Engineer: What stands out on this target is an arginine, a positive charge on an exposed helix with serines and a glutamine close by. The target is a winged helix-turn-helix domain-containing protein from Pantoea, and the binder is a 66-residue minibinder. Here are the sequences.
Target: MIYIIDDQVSYKSDDCTLSHIPTQESLSLSISSGRLFEQLLNSGGEILARDTLLTEVWDKYGLRGSNSNLNQYLSIVRRALAAYGCENLIITIPKIGIRLNTDIKIERQSAPVMGVTEVLTDDISE
Starting binder: SDDDDDDDDDDDDGDNFSDKQLDKIAKYIAKQNGLPPGSPRVISKLALLNEQGGLKDVWKEVKKAS

Predicted complex (target, then binder):
Amino acid sequence: MIYIIDDQVSYKSDDCTLSHIPTQESLSLSISSGRLFEQLLNSGGEILARDTLLTEVWDKYGLRGSNSNLNQYLSIVRRALAAYGCENLIITIPKIGIRLNTDIKIERQSAPVMGVTEVLTDDISE
Amino acid sequence: SDDDDDDDDDDDDGDNFSDKQLDKIAKYIAKQNGLPPGSPRVISKLALLNEQGGLKDVWKEVKKAS
Repeated sequence: MIYIIDDQVSYKSDDCTLSHIPTQESLSLSISSGRLFEQLLNSGGEILARDTLLTEVWDKYGLRGSNSNLNQYLSIVRRALAAYGCENLIITIPKIGIRLNTDIKIERQSAPVMGVTEVLTDDISE
Repeated sequence: SDDDDDDDDDDDDGDNFSDKQLDKIAKYIAKQNGLPPGSPRVISKLALLNEQGGLKDVWKEVKKAS
């Protein structure tokens, strides 16, 4: 999956690569950092509870997670985002959870070619 | 509960550091590799060390250098 953030940053979840579009510089997140970030990217701006993140990022993969681990991984992801000017993307809500800043645009890049070409030209006749 | 008395212990149990400590670790890594303090390669190294549990060893070196 490829995510475009604020038209400035892209994230490729397949290899955990964060790239700065204007300069084409990139950095690699670790596996757990990448899973954490993708959970947030797929949240639609909803608040994700810390227990949900611990389960989805660590427990499901046989790893041990804690709130201290989560905070440190979030700090590293924030540093990666700040390197490319997206420091305001991740919001911690004390005692509740984590969400993304909905003022920042996120686009998912898939290959939705089928929905554009076939529906508009040929199926109208039927 | 009065668990405030053991807050220092919790911070030392794992490889977990404050943002200020992580800043110092990042600056140390940058200097040792001839890189700018905010460079992508330094951040990638932080992420890898954090995943492998190696930040505490780097922090020991940071304290020696300070």
How does the starting design meet that arginine?

Analyst: With acids. The arginine is the target's R79, and the binder's D19 and D23, both on helix 2, each form a salt bridge with it. Nearby, L22 rests against the target's Q72, and the loop residues D15 and F17 reach Q72 through their backbones. The binder's helix 3 covers the rest: P40 and I43 sit near the target's L27, A80 and Y84, while N50 and E51 face Q72, Y73, I76 and the serines S30 and S32. All of this, contacts and outcomes alike, is a structure prediction model's view of the interface, not a laboratory measurement, so real binding is unknown.

Engineer: Start with A47→D. A47 is on helix 3, and its small side chain rests against the target's L29. Is the A47→D mutant a stronger or weaker binder than the baseline, which for now is the starting design?

Analyst: Neither; it is predicted to be about on par, so the baseline stays. D47 touches L29, S30 and I76, and its side chain hydrogen-bonds to S30, including that residue's backbone, and to S33. An acid suits these polar serines, yet the added contacts bring no predicted gain here, and the model doesn't show why.

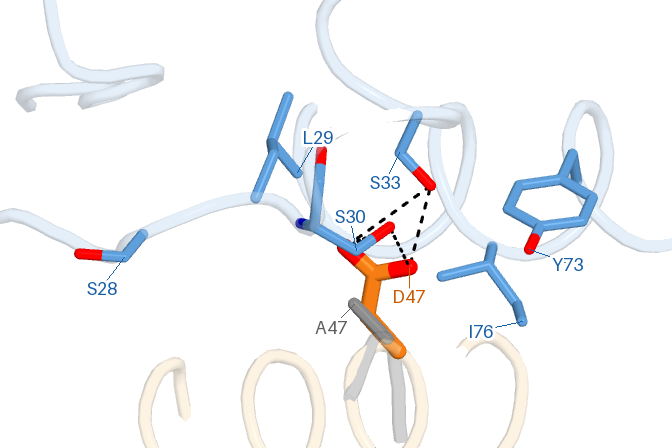
Close-up of A47→D near the target's L29, S30, S33 and I76, with the old side chain in gray, the new one in orange and the target's residues in blue. Throughout, dashed lines are the polar contacts of just the one model drawn; some don't hold up in repeat predictions, and the text doesn't count them.

Engineer: Next, F17→Y with E51→R. F17 is in the loop before helix 2 and gives Q72 a backbone hydrogen bond. E51, on helix 3, hydrogen-bonds to S30, S32 and Y73 and to the backbone of S32. Does the pair raise binding?

Analyst: It doesn't; predicted binding is lower, and the baseline stays. Y17 keeps the backbone bond to Q72, but R51 only rests against S30, and S44 loses its bond to the backbone of S28. The likely reason is that a long, positive side chain can't replace the acid's hydrogen bonds to the serines, though the two replacements aren't separated.

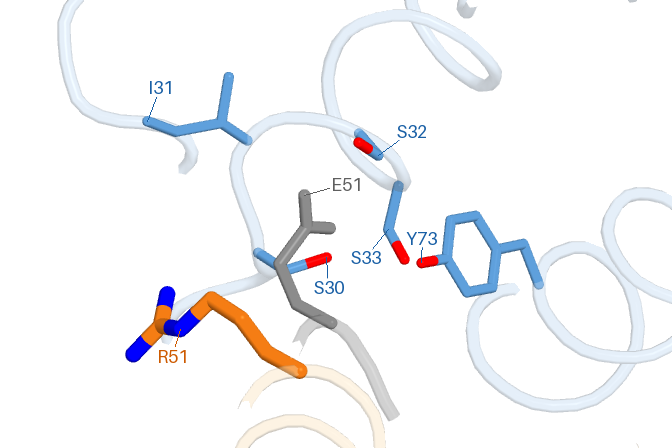
Close-up of E51→R beside the target's S30, S32 and Y73.

Engineer: Now F17→M, L22→K and G38→A. F17 has its backbone bond to Q72, L22 on helix 2 lies against Q72, and G38, in a loop, only grazes A83. Is this mutant likely to hurt the interaction with the target?

Analyst: Yes, it is predicted to hurt it, so nothing carries forward. M17 loses the backbone bond and merely brushes Q72. K22 touches Q72 and S75, A38 still grazes A83, and N50 loses its hydrogen bond to Q72. One plausible cause is trading a nonpolar leucine for a charged lysine, but three replacements arrive together.

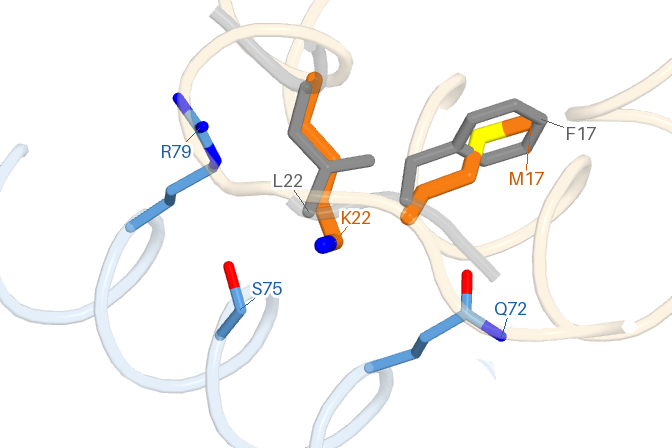
Close-up of L22→K and F17→M near the target's Q72, S75 and R79.

Engineer: A single replacement: N16→I. N16 is in the same loop, resting against S68 and hydrogen-bonding to N69. Is the N16→I mutant a stronger binder than the baseline?

Analyst: Yes, it is predicted to be stronger, and it becomes the new baseline. I16 gives up the hydrogen bond but now lies against both S68 and N69. The likely gain is from a bulkier, nonpolar side chain filling that spot, and since nothing else changes, the predicted improvement belongs to this replacement.

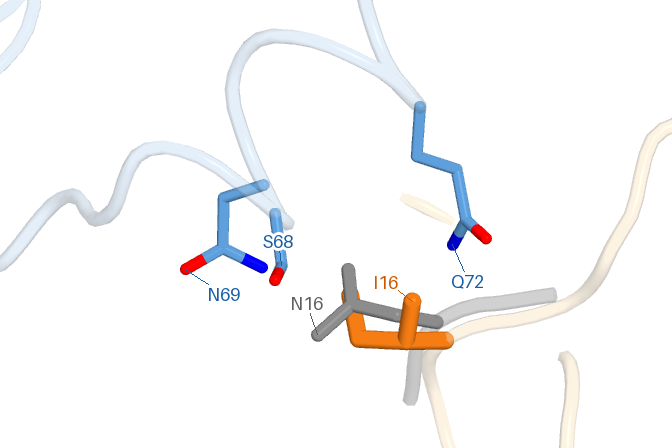
Close-up of N16→I beside the target's S68 and N69.

Engineer: With I16 in place, take N50→P and L55→E. N50, on helix 3, hydrogen-bonds to Q72 and touches Y73 and I76. L55, on helix 4, only grazes Q72. How is binding affected?

Analyst: Negatively, and by a large margin in the predictions; the baseline stays. P50 still touches Y73 and I76 but has no hydrogen bond to Q72, and E55 has no lasting contact. D15 loses its backbone bond to Q72, L46 its contact with I76, and E51 its bond to Y73. A few new contacts, such as F17 against Q72, don't make up for that. Proline fits poorly inside a helix, which may explain much of the drop, though L55→E could contribute.

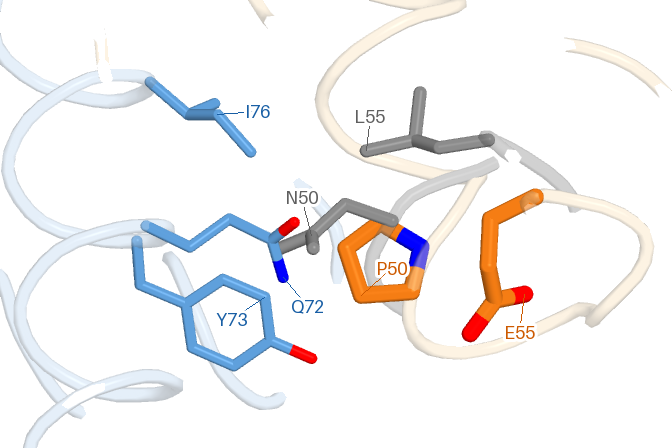
Close-up of N50→P and L55→E near the target's Q72, Y73 and I76.

Engineer: Back to the new isoleucine: I16→T, together with L55→I. I16 touches S68 and N69, and L55 grazes Q72. What happens to binding in this mutant?

Analyst: It likely goes down, so I16 and L55 stay. T16 touches S68 and Q72 but no longer N69, while I55 grazes Q72 much as leucine did. Threonine is smaller and more polar than isoleucine, which probably costs contact at this spot, although the pair is judged together.

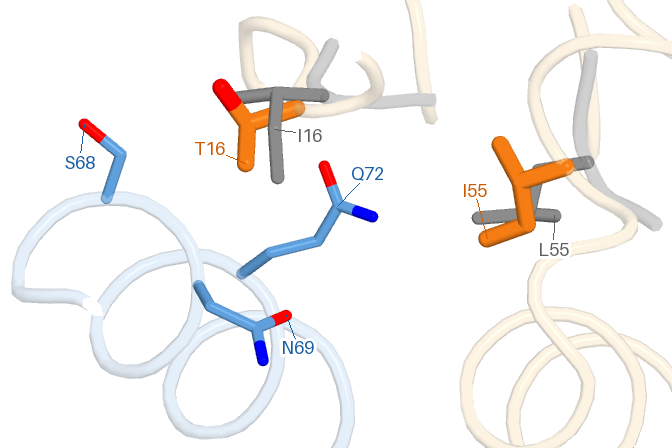
Close-up of I16→T and L55→I near the target's S68, N69 and Q72.

Engineer: Three acids change next: D15→E, D23→T and E51→S. D15 bonds to Q72 through its backbone, D23 has its salt bridge with R79, and E51 has its hydrogen bonds to S30, S32 and Y73. Is this mutant a stronger or weaker binder than the baseline?

Analyst: Weaker, by prediction, and the baseline stays. E15 keeps the backbone bond. T23 still hydrogen-bonds to R79, but without a charge there is no salt bridge, and S51 only skims S30 and Y73. Losing negative charge at 23 and reach at 51 would both fit the drop, and the trial can't divide the blame.

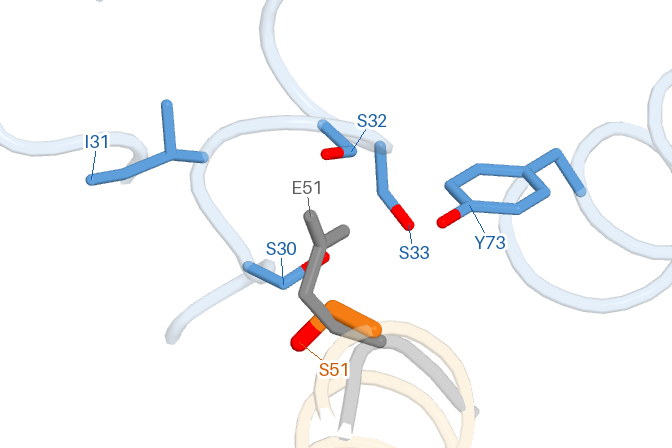
Close-up of E51→S beside the target's S30, S32 and Y73.

Engineer: Then L22→E with E51→N. L22 rests against Q72, and E51 has the same contacts as before. Does the pair raise binding?

Analyst: It doesn't; it lowers predicted binding sharply, so the baseline stays. That is striking, because E22 gains hydrogen bonds to Q72 and S75 and a salt bridge with R79, and N51 keeps most of glutamate's hydrogen bonds. Elsewhere, D15 loses its backbone bond to Q72, I16 its contact with N69, and D19 its bond to S75. Those losses may matter, but the contacts don't fully explain so large a fall.

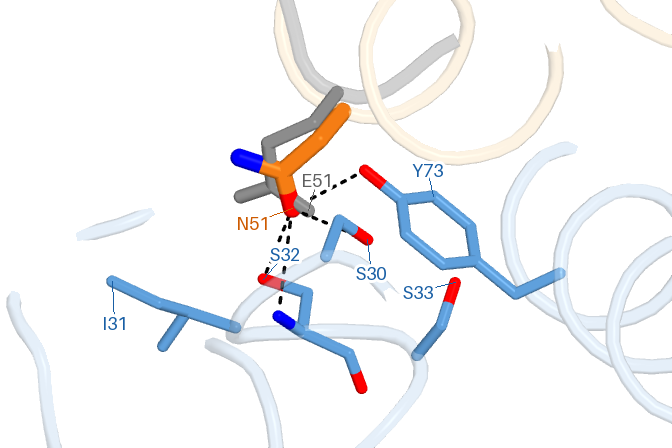
Close-up of E51→N beside the target's S30, S32 and Y73.

Engineer: A47→D returns, now on the I16 baseline and joined by D2→P. A47 just skims S28, L29, S30 and I76, and D2, in the N-terminal loop, has no lasting contact. Is this mutant likely to hurt the interaction?

Analyst: No, it should actually help, according to the predictions. Both replacements carry forward. D47 again hydrogen-bonds to S30, its backbone and S33, and touches L29, S30 and I76, while P2 stays clear of the target. I43 loses its contact with L27, and E51 its hydrogen bond to S30. An acid among serines is a reasonable source of the gain, but A47→D alone was flat on the starting design, so D2→P or the changed background may matter too.

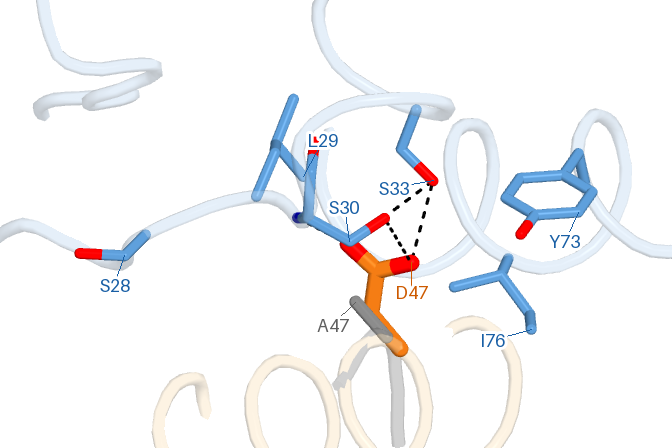
Close-up of A47→D near the target's L29, S30, S33 and I76.

Engineer: The baseline now has P2, I16 and D47. Next is D7→A, on helix 1, where D7 doesn't touch the target. Is the mutant a stronger binder than the baseline?

Analyst: No, it is predicted to be equivalent, and D7 stays. A7 makes no contact either. E51 picks up a hydrogen bond to the backbone of I31, but with no visible benefit. A flat result suits a position away from the interface.

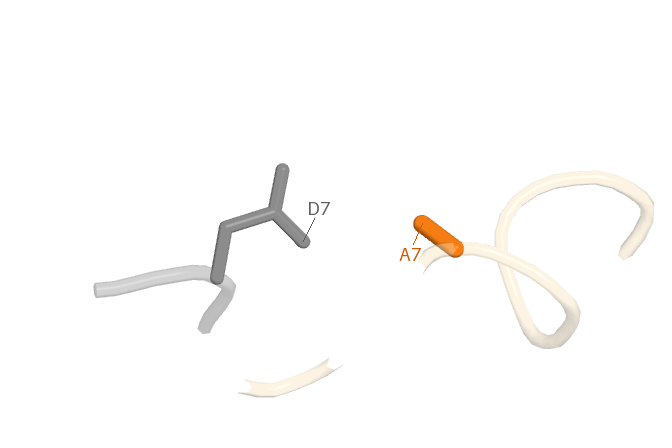
Close-up of D7→A, with the old binder laid onto the new pose and no target residue close enough to be drawn.

Engineer: S44→A and E51→D, both on helix 3. S44 hydrogen-bonds to the backbone of S28, while E51 bonds to S32, its backbone and Y73, and touches S30. How is binding affected?

Analyst: It isn't, really, in the predictions, and the baseline stays. A44 can only graze L27 and S28. D51 keeps the bonds to S32 and Y73 and adds one to the backbone of I31. Aspartate is shorter but has the same charge, which may be why this pair holds level.

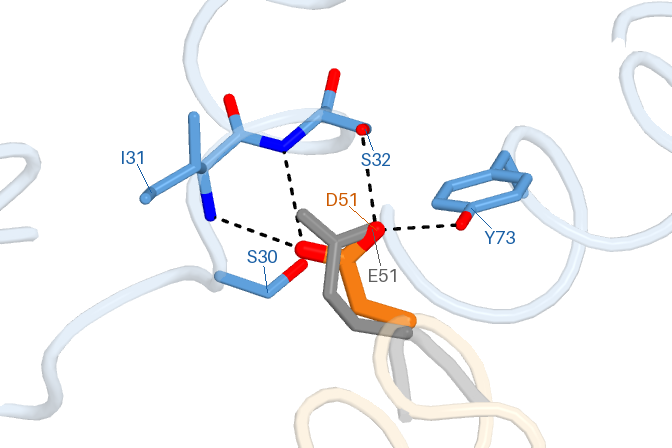
Close-up of E51→D beside the target's S30, I31, S32 and Y73.

Engineer: I16→L, alone. I16 lies against S68 and N69, and leucine is just as nonpolar. What happens to binding?

Analyst: It likely goes down, so I16 stays. L16 touches S68 but loses N69. The two side chains have the same number of carbons, so shape, not greasiness, is the likely difference.

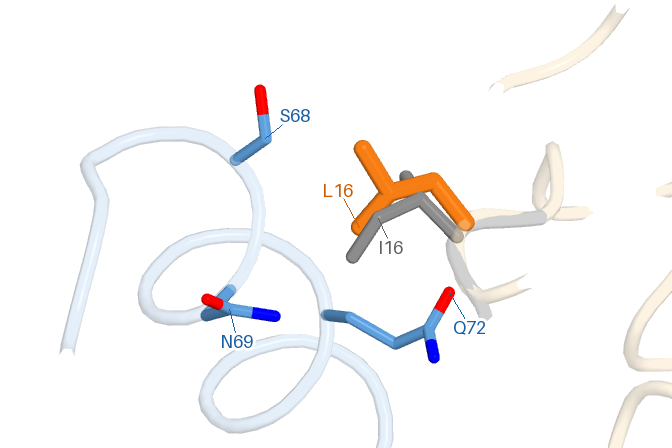
Close-up of I16→L beside the target's S68 and N69.

Engineer: Now D8→E, P36→L and S44→A. D8, on helix 1, and P36, in a loop, have no lasting contact; S44 bonds to the backbone of S28. Is this mutant a stronger or weaker binder than the baseline?

Analyst: Stronger, by prediction, and all three replacements carry forward. E8 and L36 still don't touch the target, and A44 only brushes L27 and S28, so the interface loses a hydrogen bond while the outlook improves. The contacts don't explain the gain, and it can't be assigned to any one replacement.

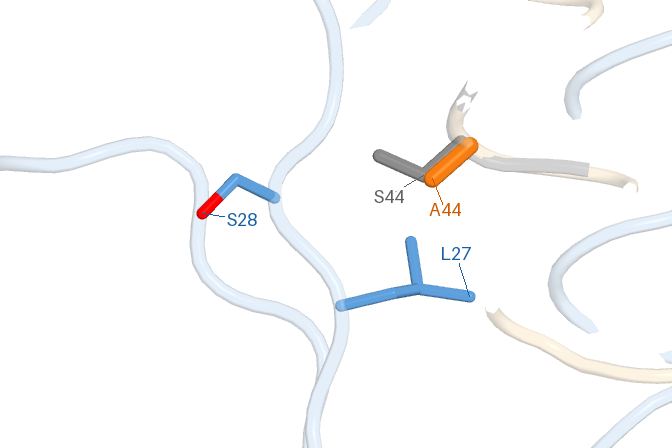
Close-up of S44→A near the target's L27 and S28.

Engineer: With E8, L36 and A44 added to the baseline, try I16→V and F17→Q. I16 touches S68 and N69, and F17 bonds to Q72 through its backbone. Does the pair raise binding?

Analyst: It doesn't; it lowers it, the predictions say, and the baseline stays. V16 reaches S68 but not N69. Q17 keeps its backbone bond, yet D15 loses its own, and L22 no longer rests against Q72. Valine is one carbon smaller than isoleucine, which may account for the lost contact, but F17→Q may share in the drop.

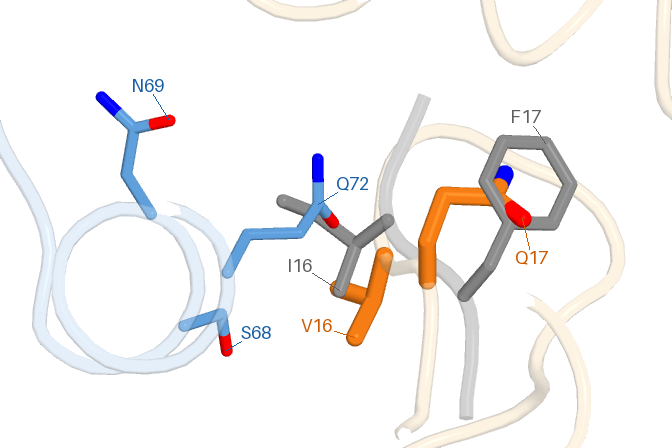
Close-up of I16→V and F17→Q near the target's S68, N69 and Q72.

Engineer: D15→S, I16→L and D19→S. D15 has its backbone bond to Q72, I16 touches S68 and N69, and D19 has a salt bridge and a backbone bond to R79 plus a hydrogen bond to S75. Is this mutant likely to hurt the interaction?

Analyst: Yes, it likely hurts it, so the baseline stays. S15 keeps its backbone bond, but L16 again misses N69. S19 still hydrogen-bonds to R79 but loses the salt bridge and S75, and L22 loses Q72. The lost charge opposite R79 is a likely contributor, alongside I16→L, which was predicted to weaken binding by itself.

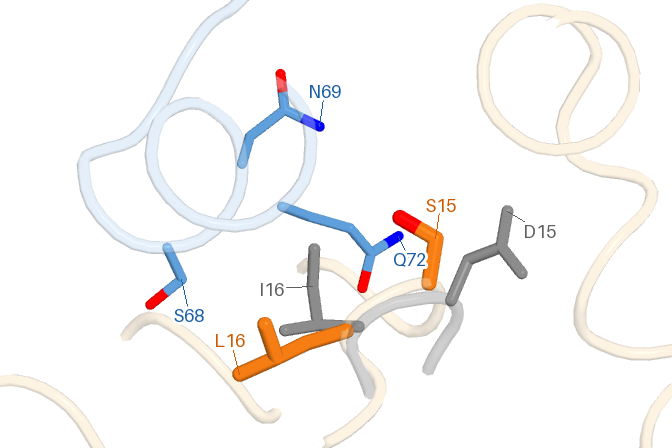
Close-up of I16→L and D15→S near the target's S68, N69 and Q72.

Engineer: D5→E, D15→G and K45→Q. D5 and K45 have no lasting contact, and D15 bonds to Q72 through its backbone. Is this mutant a stronger binder than the baseline?

Analyst: No, equivalent, as far as the predictions go, and nothing carries forward. E5 and Q45 stay off the target, and G15, with no side chain at all, keeps the backbone bond. That bond doesn't need aspartate's side chain, which fits the flat result.

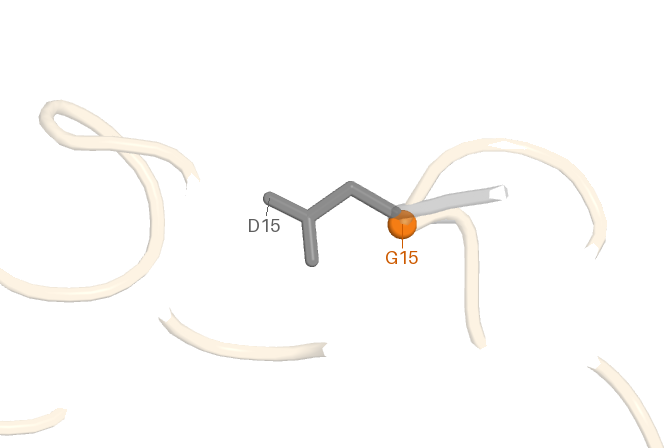
Close-up of D15→G, with no target residue close enough to be drawn.

Engineer: Three on helix 3: D47→N, N50→R and E51→S. D47 bonds to S30 and S33, N50 bonds to Q72 and touches Y73 and I76, and E51 bonds to S32 and Y73. How is binding affected?

Analyst: Negatively, with a large predicted drop; the baseline stays. N47 keeps S30 but loses S33. R50 touches Q72, Y73 and I76 without the hydrogen bond, and S51 only skims S30 and Y73. L22 and L46 lose their contacts with Q72 and I76. Fewer polar contacts are the likely cause, shared among the three in unknown proportion.

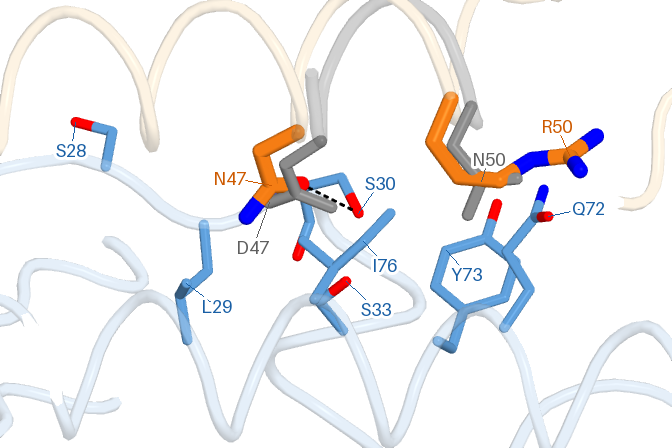
Close-up of D47→N and N50→R near the target's S30, S33, Q72, Y73 and I76.

Engineer: F17→L, D19→S and D23→S. F17 has the backbone bond to Q72, and the two aspartates have the salt bridges with R79. What happens to binding?

Analyst: It likely goes down, and far down, so the baseline stays. L17 only brushes Q72. S19 and S23 still hydrogen-bond to R79, but neither has a charge to pair with it. Removing both salt bridges is the likely main cost, though F17→L is part of the same mutant.

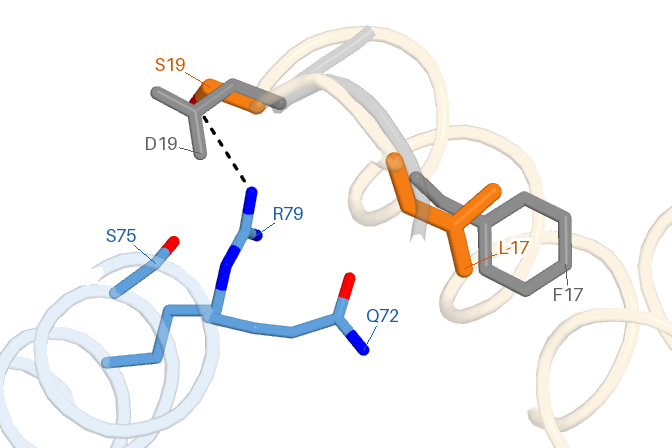
Close-up of D19→S and F17→L near the target's Q72, S75 and R79.

Engineer: Last, D4→E and G54→K. D4, in the N-terminal loop, and G54, on helix 4, have no lasting contact. Is this mutant a stronger or weaker binder than the baseline?

Analyst: Neither; it is predicted to be about on par, and the baseline stays. E4 and K54 don't engage the target either, which fits the flat result.

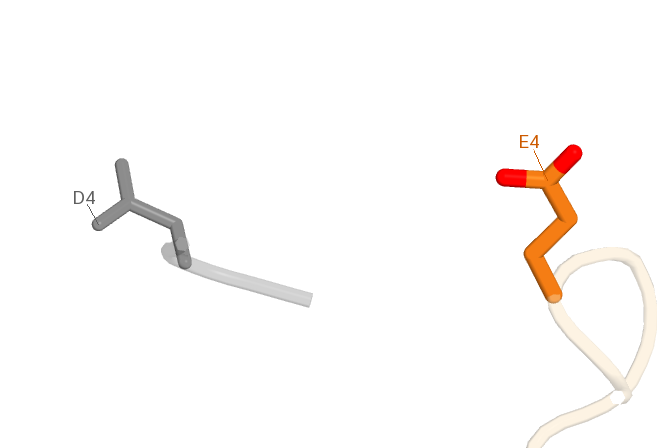
Close-up of D4→E, with the old binder laid onto the new pose and no target residue close enough to be drawn.

Engineer: So which design finishes as the best?

Analyst: The D8→E, P36→L, S44→A mutant, which also carries N16→I, D2→P and A47→D. It is predicted to be far better than the starting design, with a confidently modelled interface.
Final binder: SPDDDDDEDDDDDGDIFSDKQLDKIAKYIAKQNGLLPGSPRVIAKLDLLNEQGGLKDVWKEVKKAS

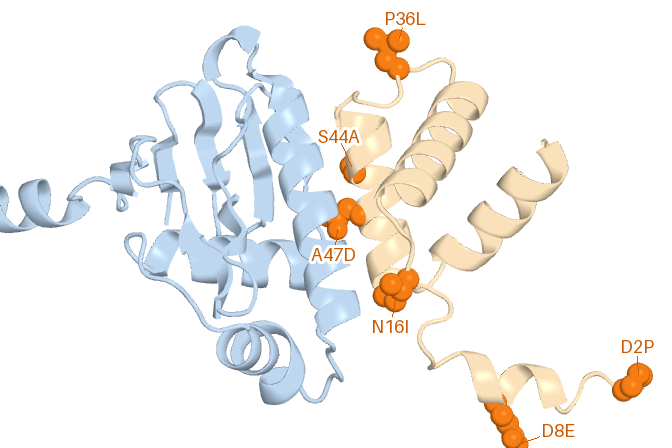
The whole final complex, with the target in pale blue, the binder in pale orange and the side chains that differ from the start as orange spheres.

Engineer: What does this target want from a binder?

Analyst: The predictions favor acids opposite R79: aspartate at 19 and 23. Serine or threonine there can still hydrogen-bond, but every mutant with such a replacement falls, always alongside other changes. Between them, at 22, they favor a nonpolar leucine against Q72; lysine and glutamate both appear in weaker mutants, even though glutamate gains a salt bridge.

Position 16 has the clearest evidence. Isoleucine beats asparagine and leucine in single replacements, and the mutants with threonine or valine also drop. What sets isoleucine apart is contact with both S68 and N69.

Facing the serines and Y73, position 51 favors an acid. Aspartate holds level alongside S44→A, while arginine, serine and asparagine appear only in weaker mutants. Aspartate at 47 also suits S30 and S33, but its benefit depends on context or on its partner change. At 50, asparagine's hydrogen bond to Q72 looks worth keeping, and proline and arginine are best avoided, with the caution that neither was tried alone.

In the loop, F17 is best left alone: all four replacements sit in weaker mutants, though never by themselves. D15 matters more for its backbone than its side chain, since even glycine holds level. The bond from S44 to S28 seems expendable. Positions away from the target mostly look neutral, but D2→P, D8→E and P36→L came with gains that the contacts can't explain, so they deserve separate tests.